The starting design was a 92-residue minibinder against the bacterial transcriptional regulator MraZ. Each effect described here came from comparing predicted interfaces, so neither the structures nor the outcomes were measured.

Target sequence: MISFIGKYYHNLDQKGRVIMPASLREVLTNKYSSGELYLTNAPFDKALHLYPLEEWLKLEEKIRGLPKSDESVMYFLRRVIASAIPCELDKQGRILIPYEHRQDAGINSAVVIVGQIERIEIWDKATWDSITDPTKVDIKRIQDALAKYGL

Starting binder: DLLKKNVKFIGKYMRLKMPGTLSKKTQKKFRKQFKKIRKAANKPGLSKAQKKALRQKGRKFLKKVTRAVNRVLLRRMGYEFDPDNGNVYPRR

The two are predicted to dock like this:
Amino acid sequence: MISFIGKYYHNLDQKGRVIMPASLREVLTNKYSSGELYLTNAPFDKALHLYPLEEWLKLEEKIRGLPKSDESVMYFLRRVIASAIPCELDKQGRILIPYEHRQDAGINSAVVIVGQIERIEIWDKATWDSITDPTKVDIKRIQDALAKYGL
Amino acid sequence: DLLKKNVKFIGKYMRLKMPGTLSKKTQKKFRKQFKKIRKAANKPGLSKAQKKALRQKGRKFLKKVTRAVNRVLLRRMGYEFDPDNGNVYPRR
């Protein structure tokens, strides 16, 4: 099974572009029909999500089936759908992160690009280091919560 | 079969994204081009090389359609799309 996996450290250039790691580009080429991507805000983190076109259309269909009377659904629509833009890698394999998306995710220069199976995530490095620091996480509580999913 | 999966996805994309973004004339043009690709992909007895060539043709076709759709969508959102380098810019 081909999936987005791994953690990659890079810096934005002056224009807000960052290289897409070669292993993630290979997944885009081998698994998906298009190099088309969608960039948006993460719903529950100070980060960006990046979806292949096929995965984005699945997400759109799922959201269209949800009741807009639900405040949490409306939050998701406003956070994720409203900020979503289509984009492509340039000839050098870079993606441009627009200023608004950099502001929303608190991204300065150093970023972490993370494969998350069906999507790619883009994080400010300091933010990523903070949320993944094992000394700042209640491991027992997380372990207990995950048990209901068989993990 | 990857070829059939890719062709099916192209058809789905066109149904979902062309209405409301592209003119009826442009939609008819793309549907005519797609019909040729689908017919070729449905021929029995395709070799591995023929399947690979058809997947590449489908990929090129889908890119053409997505760029046409995305140019319209991005302009509505206040962006421009540069097809030469794939960059998205704020409009003035």

The binder's first helix laid Phe9 and Tyr13 against target Leu53, while Lys12 and Lys17 formed salt bridges with target Glu61 and Glu60. Its third helix followed the target loop from Tyr32 to Glu36, and two short strands met the target around Ile85 to Glu88. Each step modified the best design so far, the incumbent.

## Step 1: R59E/K63L/F81I

With R59E/K63L/F81I in place, the binder was predicted to bind worse, and the start remained the incumbent. Arg59 in the third helix had hydrogen-bonded to the backbone of target Thr29 and Tyr32, which glutamate, lacking donors, could not do. Ile81 lost phenylalanine's packing on target Glu88, and position 63 stayed peripheral. Either loss could have mattered.

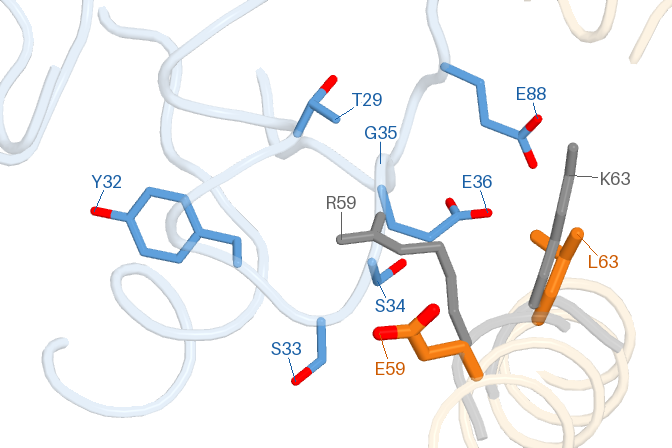
R59E and K63L near target Tyr32, Ser33 and Glu88, with old side chains gray, new ones orange and target residues blue. Each close-up shows one of several predicted models, with close polar atoms joined by dashes; a bond that most other predictions lack is treated as absent in the text.

## Step 2: N85S

N85S was predicted to leave binding about the same and was not kept. Both small polar side chains only grazed target Leu89 and Asp90 from a binder loop, so little seemed to be at stake.

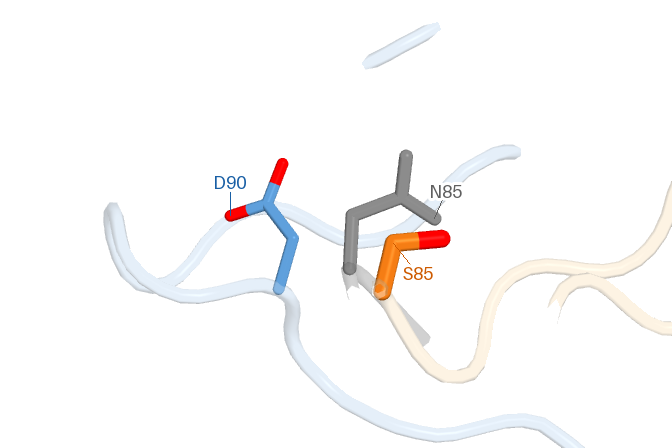
N85S beside target Asp90.

## Step 3: N87H

In silico, N87H raised affinity and became the incumbent. Asn87, on the second strand, had merely brushed target Arg17, Asp90 and Leu96. Histidine packed against Leu96, probably because its flat ring offered the leucine more surface while remaining polar enough for the charged neighbors.

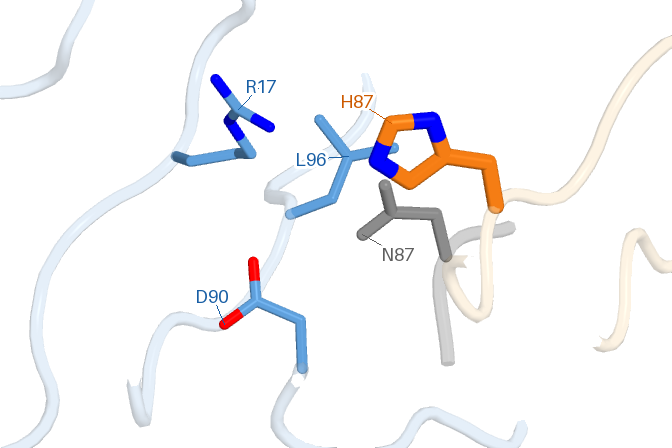
N87H with target Arg17, Asp90 and Leu96.

## Step 4: L62Q

The model expected weaker binding from L62Q, which was dropped. Leu62 in the third helix had rested against target Ser33 and Ser34, whereas glutamine made only glancing contact. Binder Asn6 also lost its hydrogen bond to Ser33. Although this target loop was polar, a snug nonpolar neighbor apparently suited it better.

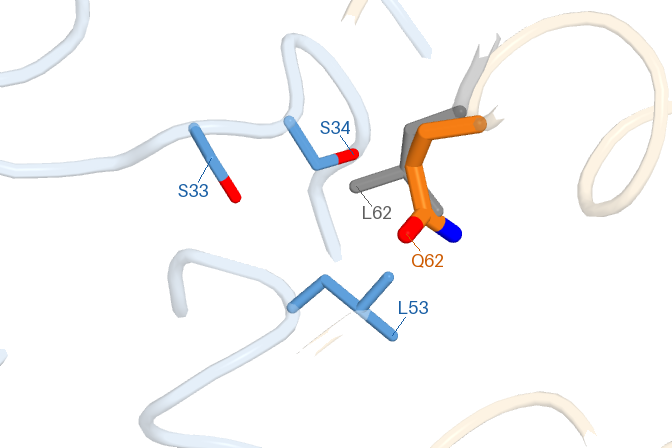
L62Q near target Ser33, Ser34 and Leu53.

## Step 5: L2Q

Taking on L2Q brought a predicted improvement in binding, and it was carried forward. At the start of the first helix, leucine had hardly reached target Asn30 and Lys31. Glutamine's amide hydrogen-bonded to the Lys31 backbone, a likely source of the gain.

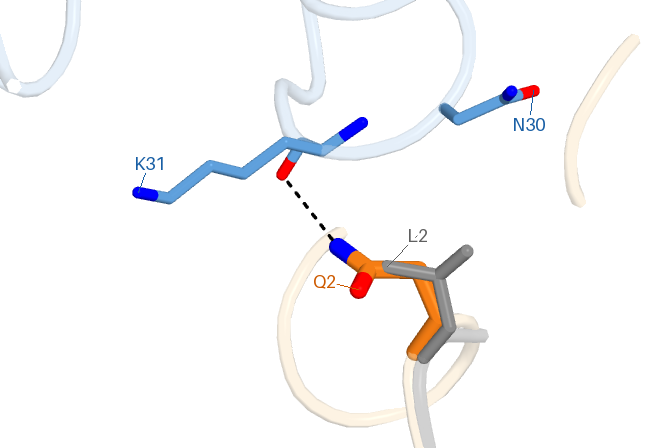
L2Q beside target Asn30 and Lys31.

## Step 6: R38K

R38K made no real difference to computed affinity, so the incumbent stood. This second-helix position kept its positive charge and had no lasting contact with the target in either form.

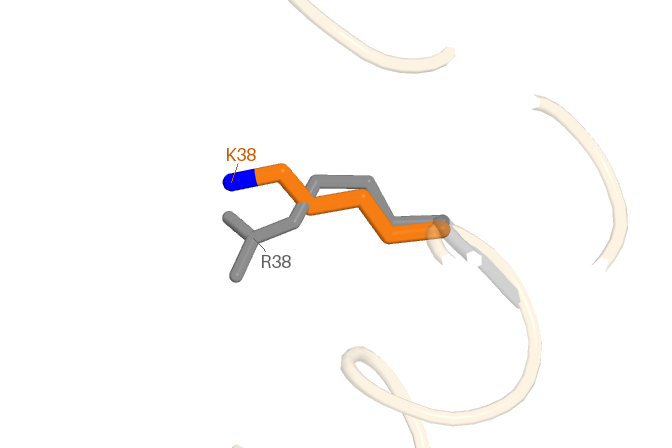
R38K, with no target residue near enough to draw.

## Step 7: F9Q/K17R/R59Y

Carrying F9Q/K17R/R59Y, the binder was expected to bind far worse and was discarded. The model could not place it reliably, leaving only the old contacts to reason from. Phe9 had covered target Leu53 and Leu57, Lys17 had paired with target Glu60, and Arg59 had held the backbone of target Tyr32. Losing a hydrophobic anchor was a reasonable suspect, but it was not tested alone.

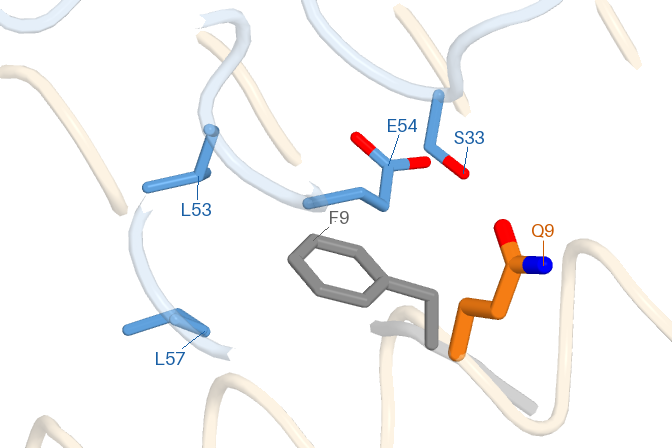
F9Q overlaid on the earlier pose, with target Ser33, Leu53, Glu54 and Leu57.

## Step 8: K17M/L62S/K63W/T66K

K17M/L62S/K63W/T66K led to a large predicted loss of binding, with no trustworthy pose, and was rejected. Methionine could not keep Lys17's salt bridge, and serine had less bulk than Leu62 to set against the target loop. Long lysine replaced Thr66, which had hydrogen-bonded to target Glu36, and bulky tryptophan arrived at the edge. Their separate effects remained unknown.

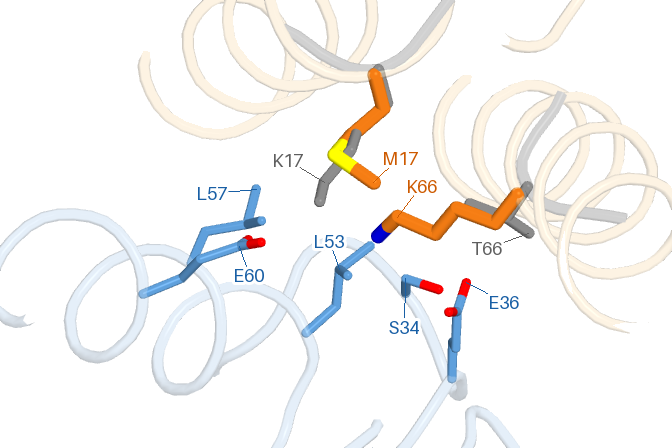
T66K and K17M overlaid on the earlier pose, with target Glu36, Leu53 and Glu60.

## Step 9: H87R

In silico, H87R lowered affinity, and histidine stayed. In the incumbent, His87 had nestled against target Arg17, Asp90 and Leu96 and hydrogen-bonded to Asp90. Arginine might have paired with that aspartate, but it settled on nothing, suggesting that a compact shape mattered more than positive charge.

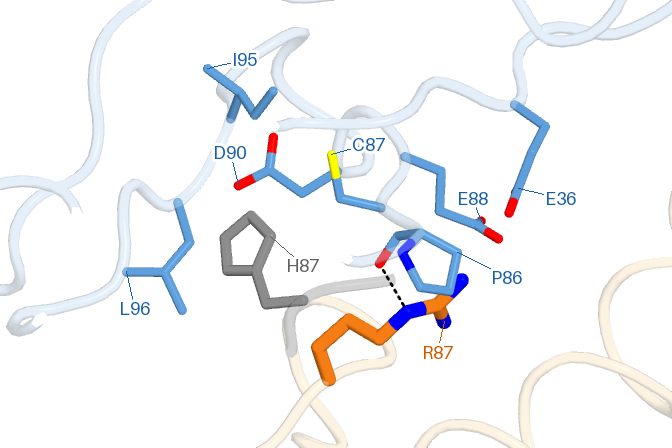
H87R near target Glu88, Asp90, Ile95 and Leu96.

## Step 10: T66I

With T66I, the binder was predicted to bind less well, so the incumbent held. Isoleucine still packed on target Glu36 and also reached target Leu53, but it had no hydroxyl for threonine's hydrogen bond to Glu36. Binder Gln2 lost its backbone bond too. The extra packing apparently did not compensate.

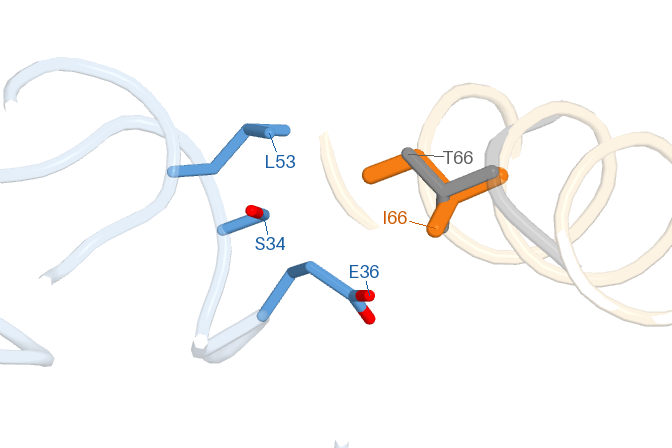
T66I with target Ser34, Glu36 and Leu53.

## Step 11: K5R/F81L/V88P

K5R/F81L/V88P was expected to improve binding, and it became the incumbent. Neither Arg5 nor Leu81 held on to the target, although Phe81 had packed on target Glu88. Pro88 sat against target Ile85, as valine had. Elsewhere, binder Arg67 gained packing on target Glu88, binder Tyr79 reached target Pro98, and binder Gln2 switched to the backbone of target Asn30. Proline's rigidity may have helped seat the strands, but no replacement could be credited alone.

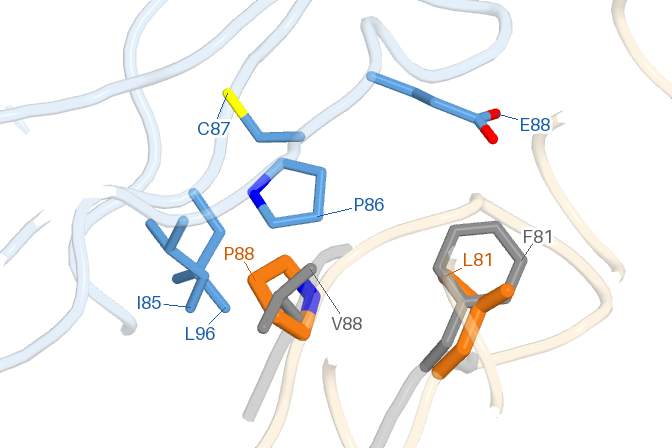
V88P and F81L near target Ile85, Glu88 and Leu96.

## Step 12: Q2L/N6D/N85D/H87N

Computed affinity fell sharply with Q2L/N6D/N85D/H87N, which was set aside. Two earlier gains were undone: Leu2 lost the bond to target Asn30, and Asn87 gave up histidine's packing and its bond to the backbone of target Arg94. Asp6 lost the hydrogen bond to target Ser33, while Asp85 brought negative charge close to target Asp90. Several losses probably added up.

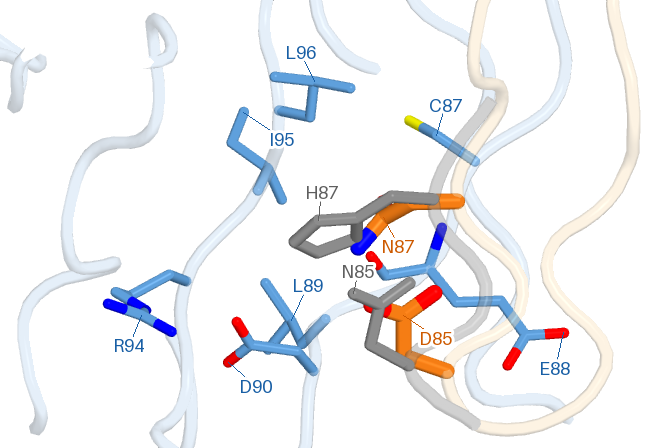
H87N and N85D near target Asp90, Arg94, Ile95 and Leu96.

## Step 13: F9M/Y13W/K63R/R67Y

The binder bearing F9M/Y13W/K63R/R67Y was predicted to bind far worse and was not retained. No dependable pose emerged. Both aromatic residues on target Leu53 had changed shape, and tyrosine could not reproduce Arg67's salt bridge with target Glu88; Lys63 had been marginal. Staying hydrophobic at positions 9 and 13 was not enough to rescue this combination.

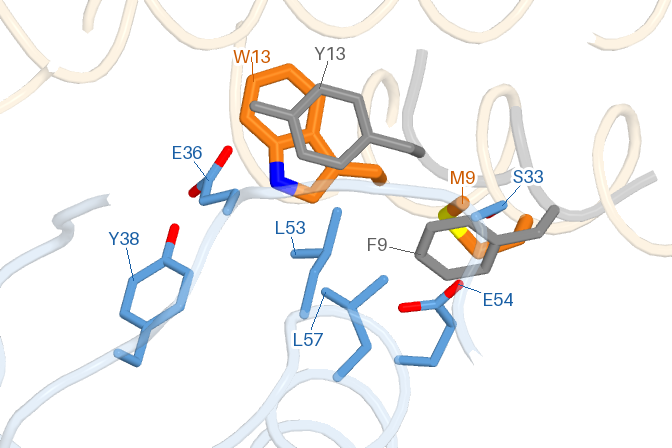
F9M and Y13W overlaid on the earlier pose, with target Leu53, Glu54 and Leu57.

## Step 14: N70H/P88T/Y89V

Adopting N70H/P88T/Y89V meant a large predicted loss of binding, so the incumbent stayed. In the third helix, His70 traded asparagine's hydrogen bond to target Glu36 for one to target Tyr38. Thr88 kept contact with target Ile85 and bonded to the backbone of target Pro86, but small Val89 lost most of tyrosine's hold on target Leu96. The new hydrogen bonds seemingly counted for less than the contacts surrendered.

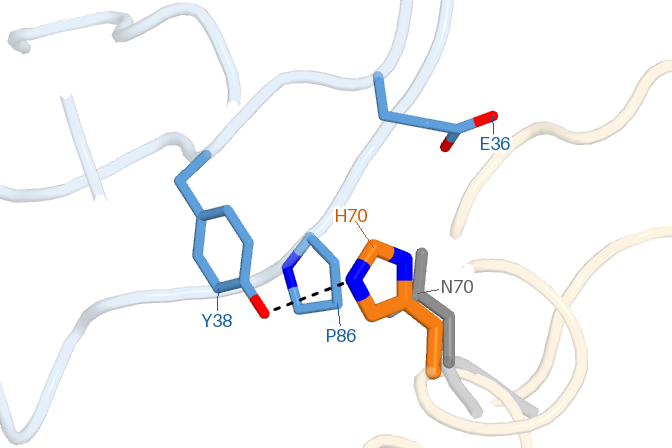
N70H with target Glu36, Tyr38 and Pro86.

## Step 15: R92Q

In silico, R92Q left affinity essentially unaltered, and it was not kept. The binder's terminal residue made no persistent target contact either way, which probably explains why its charge was dispensable.

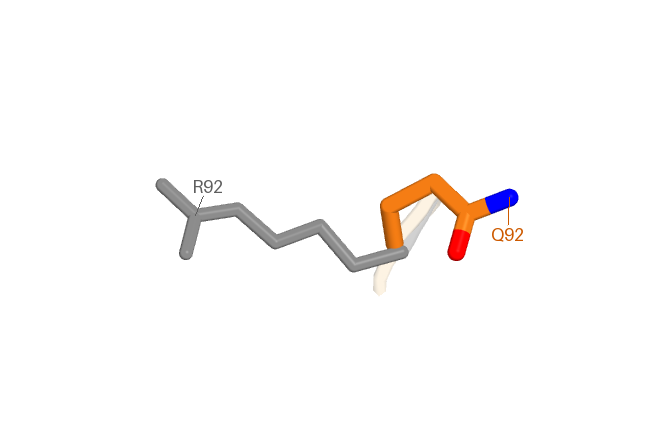
R92Q, with no target residue in range.

## Step 16: R31K/K52Q/P83E/N85D

With R31K/K52Q/P83E/N85D, the binder was predicted to bind better, and all four were carried forward. Positions 31 and 52, in helices, and 83, in a loop, stayed clear of the target. Asp85 only skimmed target Arg17, Leu89 and Asp90, so the contacts did not explain the gain. N85D had also appeared in step 12, showing how little a group's result says about one member.

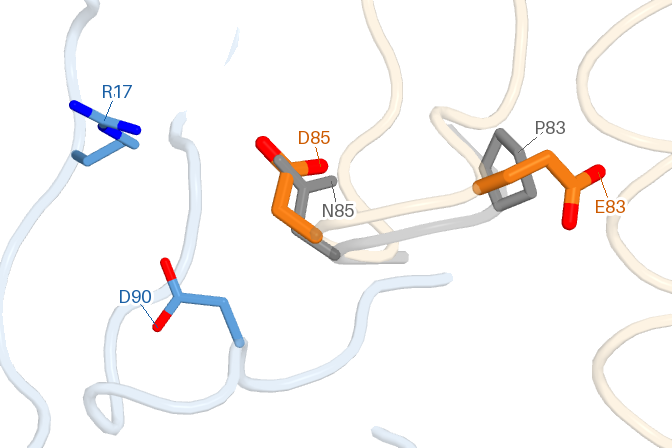
N85D and P83E with target Arg17 and Asp90.

## Step 17: N70M/L74Y/H87V/P88I

The model expected a severe loss of binding from N70M/L74Y/H87V/P88I, which was rejected. Met70 could not hydrogen-bond to target Glu36, while Tyr74 kept leucine's packing and added a bond to the backbone of target Pro86. Val87 and Ile88 both lost touch with target Leu96 and met target Glu88 instead, suggesting that the strand had shifted from its favorable seat.

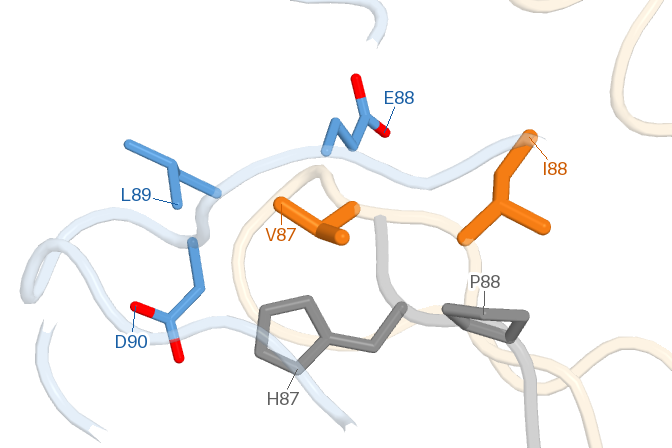
H87V and P88I near target Glu88, Leu89 and Asp90, with the old binder overlaid on the new pose.

## The resulting design

The best design came from step 16. It carried L2Q/K5R/R31K/K52Q/F81L/P83E/N85D/N87H/V88P, had a confidently modelled interface, and was predicted to bind far better than the start.

Final binder: DQLKRNVKFIGKYMRLKMPGTLSKKTQKKFKKQFKKIRKAANKPGLSKAQKQALRQKGRKFLKKVTRAVNRVLLRRMGYELDEDDGHPYPRR

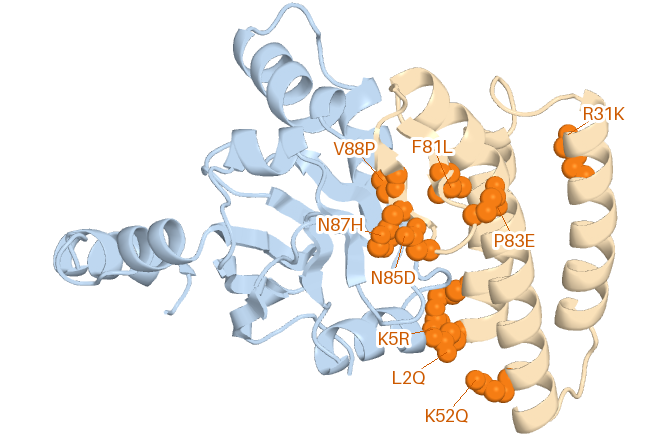
The final complex, with the target pale blue, the binder pale orange and side chains that differ from the start as orange spheres.

## What MraZ wants from a binder

The predictions favored two packed patches joined by precise polar contacts. At one, binder Phe9 and Tyr13 covered target Leu53, with Lys12 and Lys17 pairing with nearby glutamates. At the other, binder Leu74, Tyr79, Pro88 and Tyr89 covered target Ile85, Pro86, Leu96 and Pro98, and Arg67 paired with target Glu88. Support for these came only from contacts and grouped replacements.

Single replacements gave firmer guidance. They favored histidine over asparagine or arginine at binder position 87, a side chain able to hydrogen-bond to the target backbone at 2, nonpolar packing at 62, and threonine's hydroxyl at 66. Binder Asn6, Arg55, Arg59 and Asn70 supplied further hydrogen bonds along target Thr29 to Glu36.

The predictions argued against removing hydrogen-bond partners from target Glu36, pulling the second strand away from target Leu96, or changing several anchors at once. Replacements at the outlying binder positions 38 and 92 made little computed difference.